A proline, set where a short loop ran into a helix, marked the centre of the binding site on the target, a DUF86 domain-containing protein from Thermofilum. The binder was an antibody Fv. Every structure and binding outcome described here came from computation, and none from experiment.

Target sequence: MTSPGEPRINKEYVLSVVAEARDSISFVKKVSQKPFDSLSDAEKYAIRYHLIIIAEALASIALHLCRNMLSQRPETPSHAVRLLADNNIIPGEVAEDILRFLRMRNLLVHRYWTVDDRKIYENIKSDFNSIENFLEVVLEIVRGEI

Starting design: VH: QVQLQHSGGGLEQPGGSLRISCAASGFTFSNYQFSWVRQAPGKGLQWVSTIWVAPSYTHYADSVRGRFTVSRDTSKNMVYLQMNSLRVEDTALYYCVKMQYKTEFWGQGTLVTVSS VL: DIQMTQSPATLSVSPGETVTLSCRASQSIFSYLAWYRHKAGQAPMILVSGTSTLGSGAPARFSGSGYGTEFTLTITSLQSEDFAVYYCLQQFSERQTFGQGTKVEVK

Predicted structure:
Amino acid sequence: MTSPGEPRINKEYVLSVVAEARDSISFVKKVSQKPFDSLSDAEKYAIRYHLIIIAEALASIALHLCRNMLSQRPETPSHAVRLLADNNIIPGEVAEDILRFLRMRNLLVHRYWTVDDRKIYENIKSDFNSIENFLEVVLEIVRGEI
Amino acid sequence: QVQLQHSGGGLEQPGGSLRISCAASGFTFSNYQFSWVRQAPGKGLQWVSTIWVAPSYTHYADSVRGRFTVSRDTSKNMVYLQMNSLRVEDTALYYCVKMQYKTEFWGQGTLVTVSS
Amino acid sequence: DIQMTQSPATLSVSPGETVTLSCRASQSIFSYLAWYRHKAGQAPMILVSGTSTLGSGAPARFSGSGYGTEFTLTITSLQSEDFAVYYCLQQFSERQTFGQGTKVEVK
């Protein structure tokens, strides 16, 4: 039970956002089992779509945790991720991997920027280890509040 | 008032086992991570292990990986370090450290001596 | 593991002086560095986290700076309690590492 007046984590919200991120990670992992040169254009765009979903989930979770665990309101998702690391919720290495992933999302949504799908594809497994570690930390936090 | 009370130190032989513990009091602890840091006689500080807010999320220094296990019991506000296959170089003063917003609380430490 | 190298190993100074301690990382740790003061017979005390954020109980005479691989701790107007050993700690990696320490002693 939390003290009166303290912010609380919205468990249903966090669980649904984590589930959405995990579904998208599973999709990308499945599609990325074959060589990049074997991917259709439709598969490449589906990967981009799901990477954006994952990044937006991470952003939403980071902002939510800052507000409800740290009583802070960072103005950007990147600032939220740094606050989680500065407050020892995650290691700096995990934070920097998430920050790199959030920057990749910004590239994917800009209409006039060239996207190097091959480079993104080649880094997918490395990018997901830190994301999955973060999501597991989030789930353990939610379970501890039940 | 935050307090970290150590227990479980002592003398062991190489190859032996020992569990040291840290009792936390003075606030609600469910959302905190803890670290073990040690200092061998005449040496500097060495990070040993961290158990994060997620209790299955644990990390170890290479020198202790596979031999030491950090754990916590949230219902008792206890943090443990199970030390197996002890070596002479594990002789040190072991500190329990509570991590919080730009704030750390350190226990006074417990001495573990490993000798024949 | 990331190696943290502190310099100098020992520094002999008088009370009231301003001193700067150095810490170098073997690879970039961005800003994930903490500084500690360790007086004999006491538990270590955090002074600075995140390179430059003063710890809640740390005296204002302590300040940190740096980024990447090079970091400094500055102590202005050194007090008697500041004659101690100072450690840097990288918290970038899941396997954290301390520097070997800098001893600050009275001249």

Residues were numbered sequentially along each chain, without an antibody scheme. Initially the heavy chain covered the target's loop from Asn88 to Pro91 and its helix around Glu140, while the light chain met the helix beginning at Gly92.

## Step 1: Four aromatic residues

The swaps were heavy-chain Trp52Ser/Tyr101Val and light-chain Phe30Lys/Tyr32Asn. Heavy-chain Trp52 had covered the target loop, and heavy-chain Tyr101 had touched target Asn87. Both light-chain rings had rested on target Glu96, the tyrosine also hydrogen-bonding to it.

The predicted effect was to weaken binding greatly. No reliable pose emerged, plausibly because so much aromatic packing vanished at once.

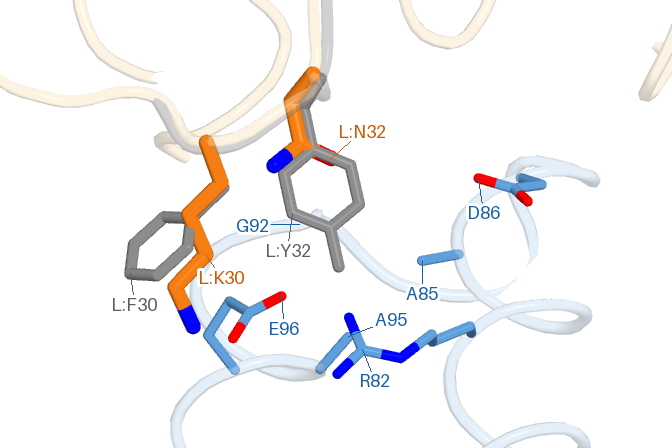
Light-chain Phe30Lys/Tyr32Asn overlaid on the earlier pose near target Ala85, Gly92 and Glu96, with old side chains gray, new ones orange and target residues blue. Here and below, any dashes link polar atoms that lie close in one sampled model; the text goes by what most predictions agree on, which may be fewer bonds.

## Step 2: Heavy-chain CDR2 and light-chain Tyr32

Heavy-chain Trp52Ile/Pro55Arg/Ser56Phe accompanied light-chain Tyr32Lys. The tryptophan had lain on the target loop, the proline had grazed target Glu140, and the serine had hydrogen-bonded to that glutamate. The tyrosine had spanned target Ala85, Gly92 and Glu96.

The computed verdict was strongly detrimental. The binder could not be placed with confidence, so no single swap could be blamed, and the starting design was kept.

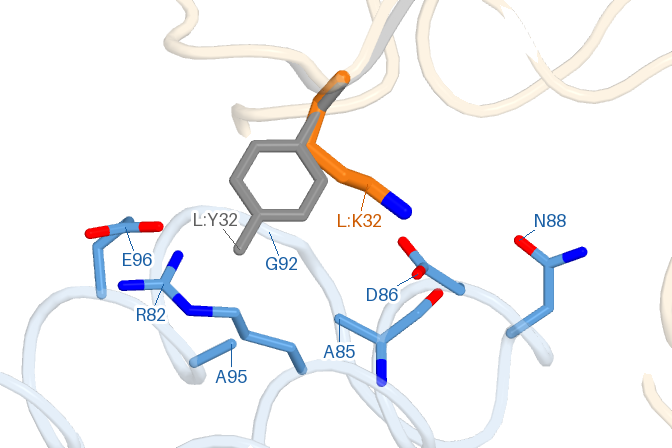
Light-chain Tyr32Lys overlaid on the earlier pose near target Ala85, Gly92 and Glu96.

## Step 3: Both CDR3 loops and light-chain Phe30

Heavy-chain Tyr101Leu joined light-chain Phe30Tyr/Gln91Arg. The old residues had respectively touched target Asn87, leaned on Glu96 and shared a backbone hydrogen bond with Gly92.

Predicted association was favored over the starting design, and this variant became the working design. The leucine had no stable partner, the new tyrosine stayed on target Glu96, and the arginine only brushed Gly92. These contacts did not explain the gain.

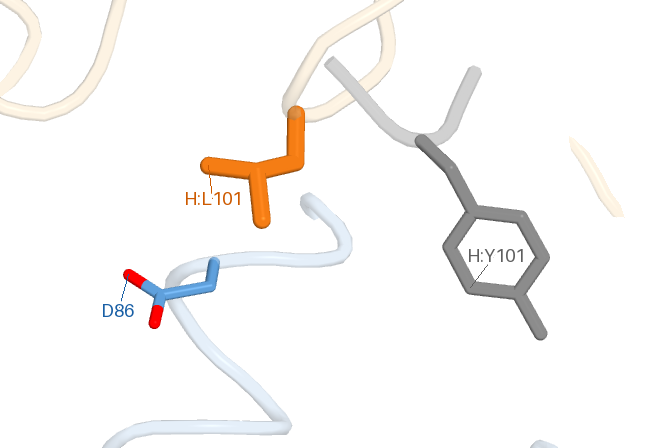
Heavy-chain Tyr101Leu near target Asp86, with the old binder overlaid on the new pose.

## Step 4: Three charged residues and a tyrosine

Heavy-chain Tyr32Leu/Lys102Arg came with light-chain Arg91Lys/Glu94Ser. Neither heavy-chain residue had made a lasting contact. Light-chain Arg91 had brushed target Gly92, and light-chain Glu94 had rested on target Pro91, near the likewise negative Glu93.

With these swaps the target was expected to be held more tightly, and all were carried forward. The leucine packed against target Ile89 and Ile146, and the arginine's backbone hydrogen-bonded to Asn87. The lysine bonded to target Asn88 and, backbone to backbone, Gly92, while the serine bonded to Glu93. Trading charge repulsion for hydrogen bonding probably helped, although no swap was isolated.

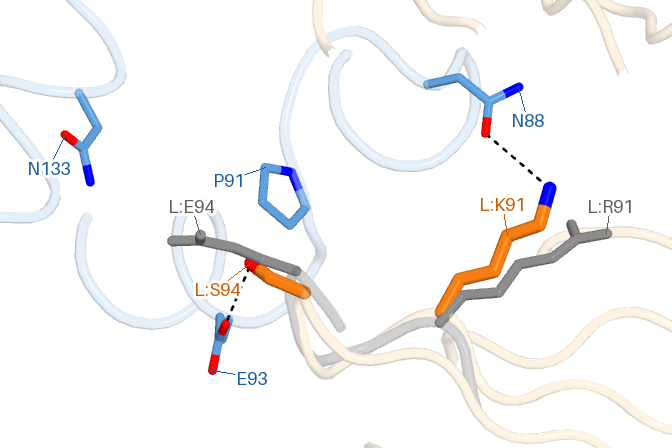
Light-chain Arg91Lys/Glu94Ser beside target Asn88, Pro91 and Glu93.

## Step 5: Heavy-chain CDR2 and light-chain CDR3

The swaps were heavy-chain Trp52Leu/Ala54Pro and light-chain Phe92Tyr/Ser94Met. On the target, the tryptophan had covered the loop, the alanine had touched Glu136 and Glu140, the phenylalanine had engaged Gly92, Glu93 and Glu96, and the serine had bonded to Glu93.

Together they left predicted binding about as it was and were not kept. Both heavy-chain positions lost steady contact, whereas both light-chain positions retained backbone bonds to target Glu93. The methionine packed against target Pro91, perhaps offsetting the losses.

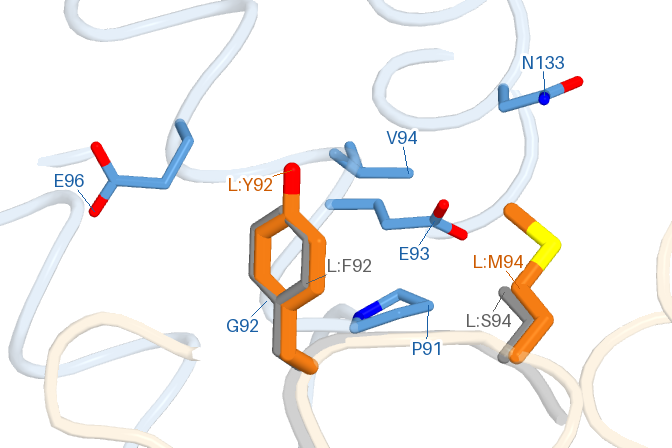
Light-chain Phe92Tyr/Ser94Met beside target Pro91, Gly92, Glu93 and Glu96.

## Step 6: Heavy-chain Gln33

Heavy-chain Gln33Ile replaced a polar side chain that had lain against target Asn88.

The swap was computed to be inconsequential and was set aside. Isoleucine touched target Ile89 instead, apparently an even exchange of neighbouring contacts.

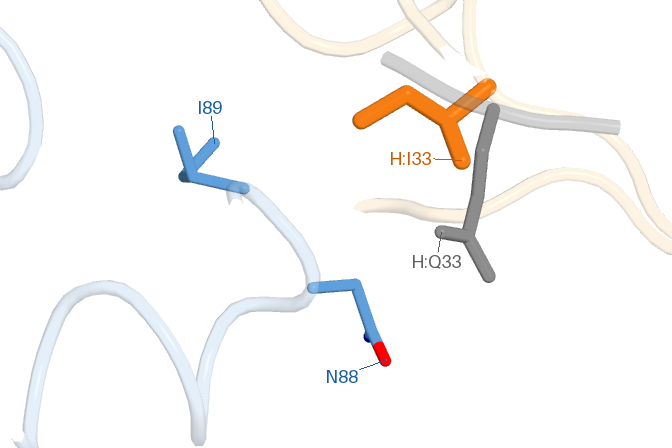
Heavy-chain Gln33Ile beside target Asn88 and Ile89.

## Step 7: Heavy-chain Pro55

Heavy-chain Pro55Ile altered a residue that had scarcely reached target Glu140.

Modelled association was disfavored relative to the working design, so proline stayed. Isoleucine packed against target Glu136, but heavy-chain Leu101 left target Leu70, and the backbone bonds from heavy-chain Arg102 to target Asn87 and from light-chain Lys91 to target Gly92 disappeared. Proline restricts backbone rotation, and may have held its loop in a shape that seated the wider interface.

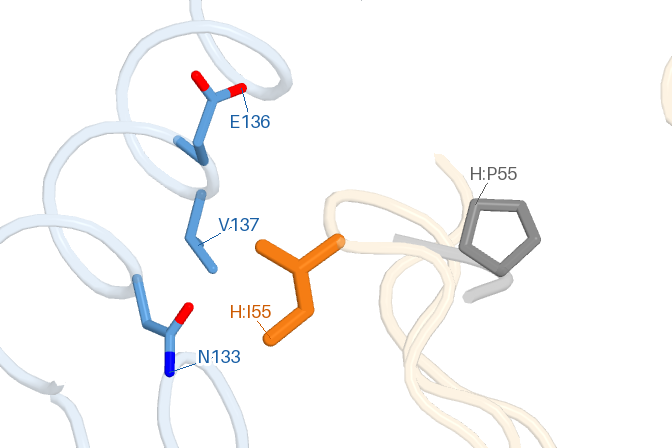
Heavy-chain Pro55Ile near target Asn133, Glu136 and Val137, with the old binder overlaid on the new pose.

## Step 8: Both CDR1 loops and heavy-chain Pro55

Heavy-chain Ser30Arg/Leu32Met/Pro55Asp was combined with light-chain Tyr30Phe. The serine and leucine had touched target Ile146, the leucine also Ile89. The proline had grazed target Glu140, and the tyrosine had rested on Glu96.

Had these swaps been adopted, the predicted hold on the target would have been far weaker. No dependable pose was found. Losing the proline and placing an aspartate near target Glu140 were plausible causes, but could not be separated from the other changes.

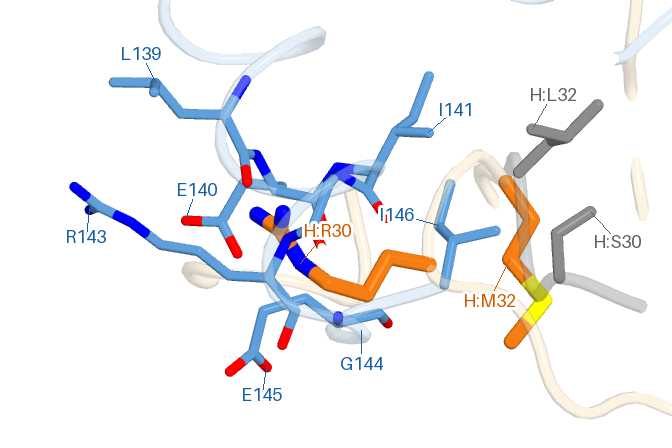
Heavy-chain Ser30Arg/Leu32Met overlaid on the earlier pose near target Ile141, Gly144 and Ile146.

## Step 9: Light-chain Phe92

Light-chain Phe92Leu changed a residue that had packed against target Gly92, Glu93 and Glu96, with backbone bonds to the first two.

The swap left modelled binding essentially unchanged and was not retained. Leucine still touched target Gly92 and bonded to the Glu93 backbone, although heavy-chain Arg102 lost its bond to target Asn87. The ring seemed dispensable, perhaps because this position worked largely through its backbone.

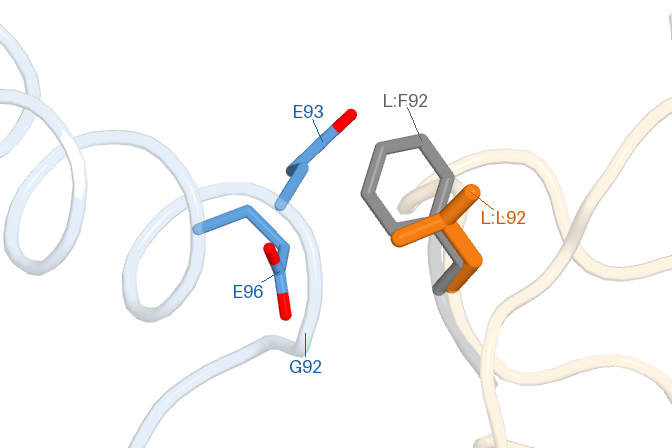
Light-chain Phe92Leu beside target Gly92, Glu93 and Glu96.

## Step 10: Heavy-chain Val53

Heavy-chain Val53Ala shortened a side chain that had contacted target Val137, Glu140 and Ile146.

The computed verdict was beneficial, and alanine entered the working design. It sat against target Val137 and Ile141, while heavy-chain Phe29 gained packing with target Ile9, Ile141 and Glu145. The smaller residue probably allowed the neighbouring CDR1 to settle against the target's C-terminal end.

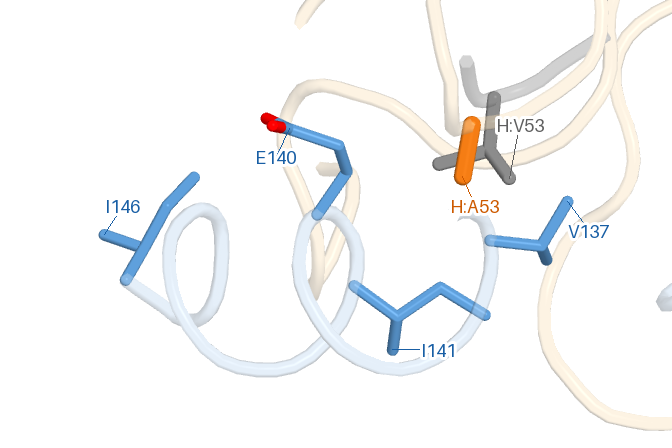
Heavy-chain Val53Ala beside target Val137, Glu140, Ile141 and Ile146.

## Step 11: Light-chain Gly50

Light-chain Gly50Ser added a small polar side chain where glycine had only skimmed target Asp86.

Predicted association was on par with the working design, which stayed unchanged. Serine hydrogen-bonded to target Asp86, and heavy-chain Leu32 and Leu101 gained packing. However, heavy-chain Phe29 left target Ile9 and Ile141, and heavy-chain Ser30 lost its backbone bond to target Gly144. The gains and losses seemingly cancelled.

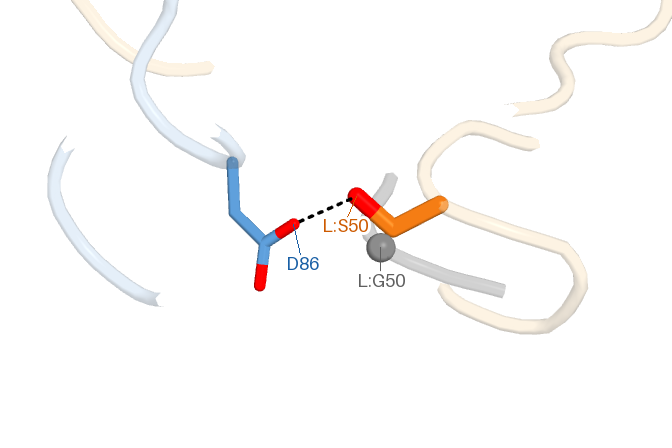
Light-chain Gly50Ser beside target Asp86.

## Step 12: Near target Glu140 and Glu93

Heavy-chain Asn31Tyr/Pro55Val accompanied light-chain Phe92Leu. The asparagine had hydrogen-bonded to the backbone of target Glu140, against which the proline also packed. The phenylalanine had covered target Gly92, Glu93 and Glu96.

The target was expected to be held much more weakly, and the swaps were discarded. Tyrosine reached target Met69, Ile141 and Gly144 and bonded to Glu145, but valine hardly met Glu140, and heavy-chain Phe29 lost the packing acquired in step 10. Since the light-chain swap had been neutral alone, the heavy-chain pair was the likelier cause.

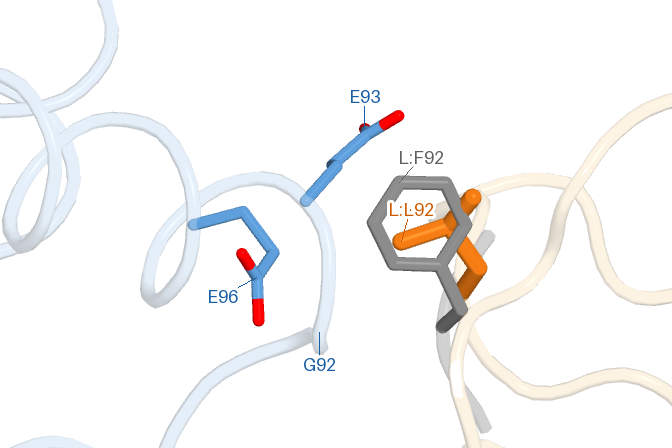
Light-chain Phe92Leu with target Gly92, Glu93 and Glu96.

## Step 13: Two tyrosines and two serines

Heavy-chain Tyr57Phe joined light-chain Ser31Glu/Tyr32Arg/Ser93Ile. The heavy-chain tyrosine had touched target Pro91, Asn133 and Val137, and the light-chain tyrosine target Ala85, Gly92, Ala95 and Glu96. The serines had made little or no contact.

These swaps sharply weakened predicted binding and were dropped. The binder moved to another surface, where the glutamate and arginine formed salt bridges with target Lys30 and Asp23, respectively. Losing light-chain Tyr32 may have released the original site, though it was not changed alone.

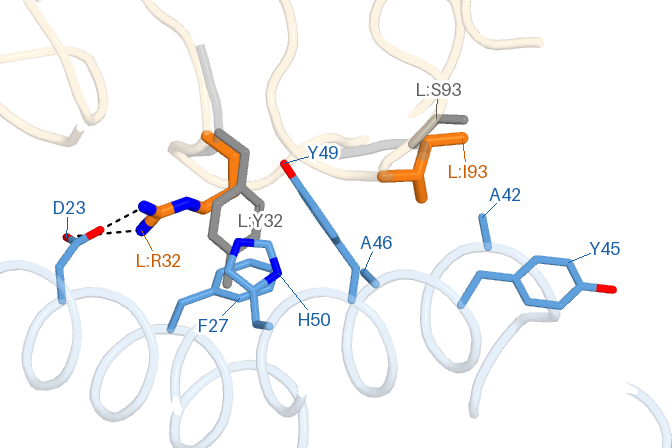
Light-chain Tyr32Arg/Ser93Ile near target Asp23, Phe27 and Tyr45, with the old binder overlaid on the new pose.

## Step 14: Both CDR1 loops and light-chain Phe92

Heavy-chain Asn31Ser/Leu32Phe came with light-chain Tyr32Trp/Phe92Leu. The asparagine had bonded to target Glu140, the leucine had touched Ile141, and both light-chain residues had packed against target Gly92 and Glu96.

The variant was computed to be highly detrimental, and the working design stood. The pose shifted, bringing both new light-chain residues to target Phe27 and His50. Tryptophan is bulkier than tyrosine and lacks the hydroxyl suited to target Glu96, which may have contributed.

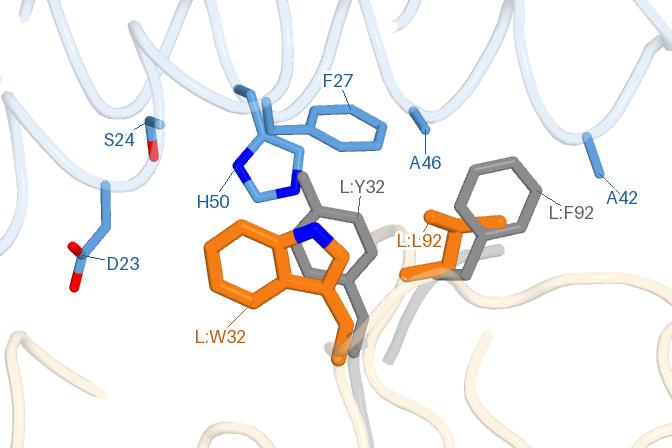
Light-chain Tyr32Trp/Phe92Leu near target Asp23, Phe27 and His50, with the old binder overlaid on the new pose.

## The resulting design

The best design carried heavy-chain Tyr32Leu/Val53Ala/Tyr101Leu/Lys102Arg and light-chain Phe30Tyr/Gln91Lys/Glu94Ser. It was predicted to bind far better than the starting design, through a confidently modelled interface.

Final design: VH: QVQLQHSGGGLEQPGGSLRISCAASGFTFSNLQFSWVRQAPGKGLQWVSTIWAAPSYTHYADSVRGRFTVSRDTSKNMVYLQMNSLRVEDTALYYCVKMQLRTEFWGQGTLVTVSS VL: DIQMTQSPATLSVSPGETVTLSCRASQSIYSYLAWYRHKAGQAPMILVSGTSTLGSGAPARFSGSGYGTEFTLTITSLQSEDFAVYYCLQKFSSRQTFGQGTKVEVK

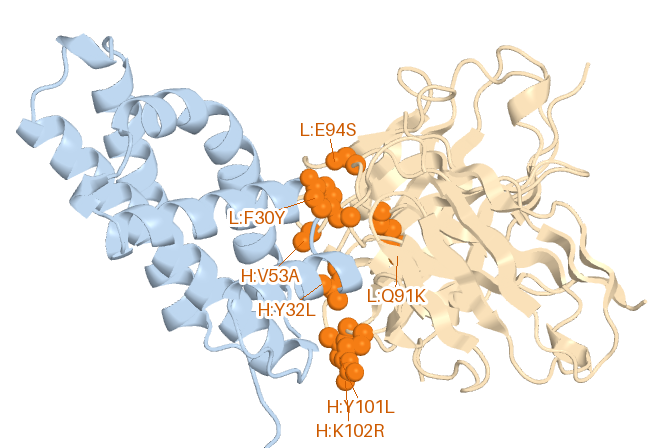
The final complex, with the target pale blue, the binder pale orange and side chains that differed from the start as orange spheres.

Along the target's Gly92 to Glu96 stretch, the predictions favored tyrosine at light-chain 32, backbone hydrogen bonds from light-chain 91 and 92, and a small neutral donor such as serine, rather than an acid, at light-chain 94. Either phenylalanine or leucine served at light-chain 92. Heavy-chain Trp52 and Tyr57 covered target Pro91, although the tryptophan was replaceable in one combination. Near target Val137 to Ile146, the preferred heavy-chain arrangement was a small Ala53, a rigid Pro55, hydrophobic Phe29 and Leu32, and polar Ser30 and Asn31 bonded to the target backbone.

The predictions argued against replacing heavy-chain Pro55 or light-chain Tyr32. Every variant that did so fared worse, though only the proline was tested alone. They also gave no reward for new hydrogen bonds or salt bridges that came at the expense of established packing.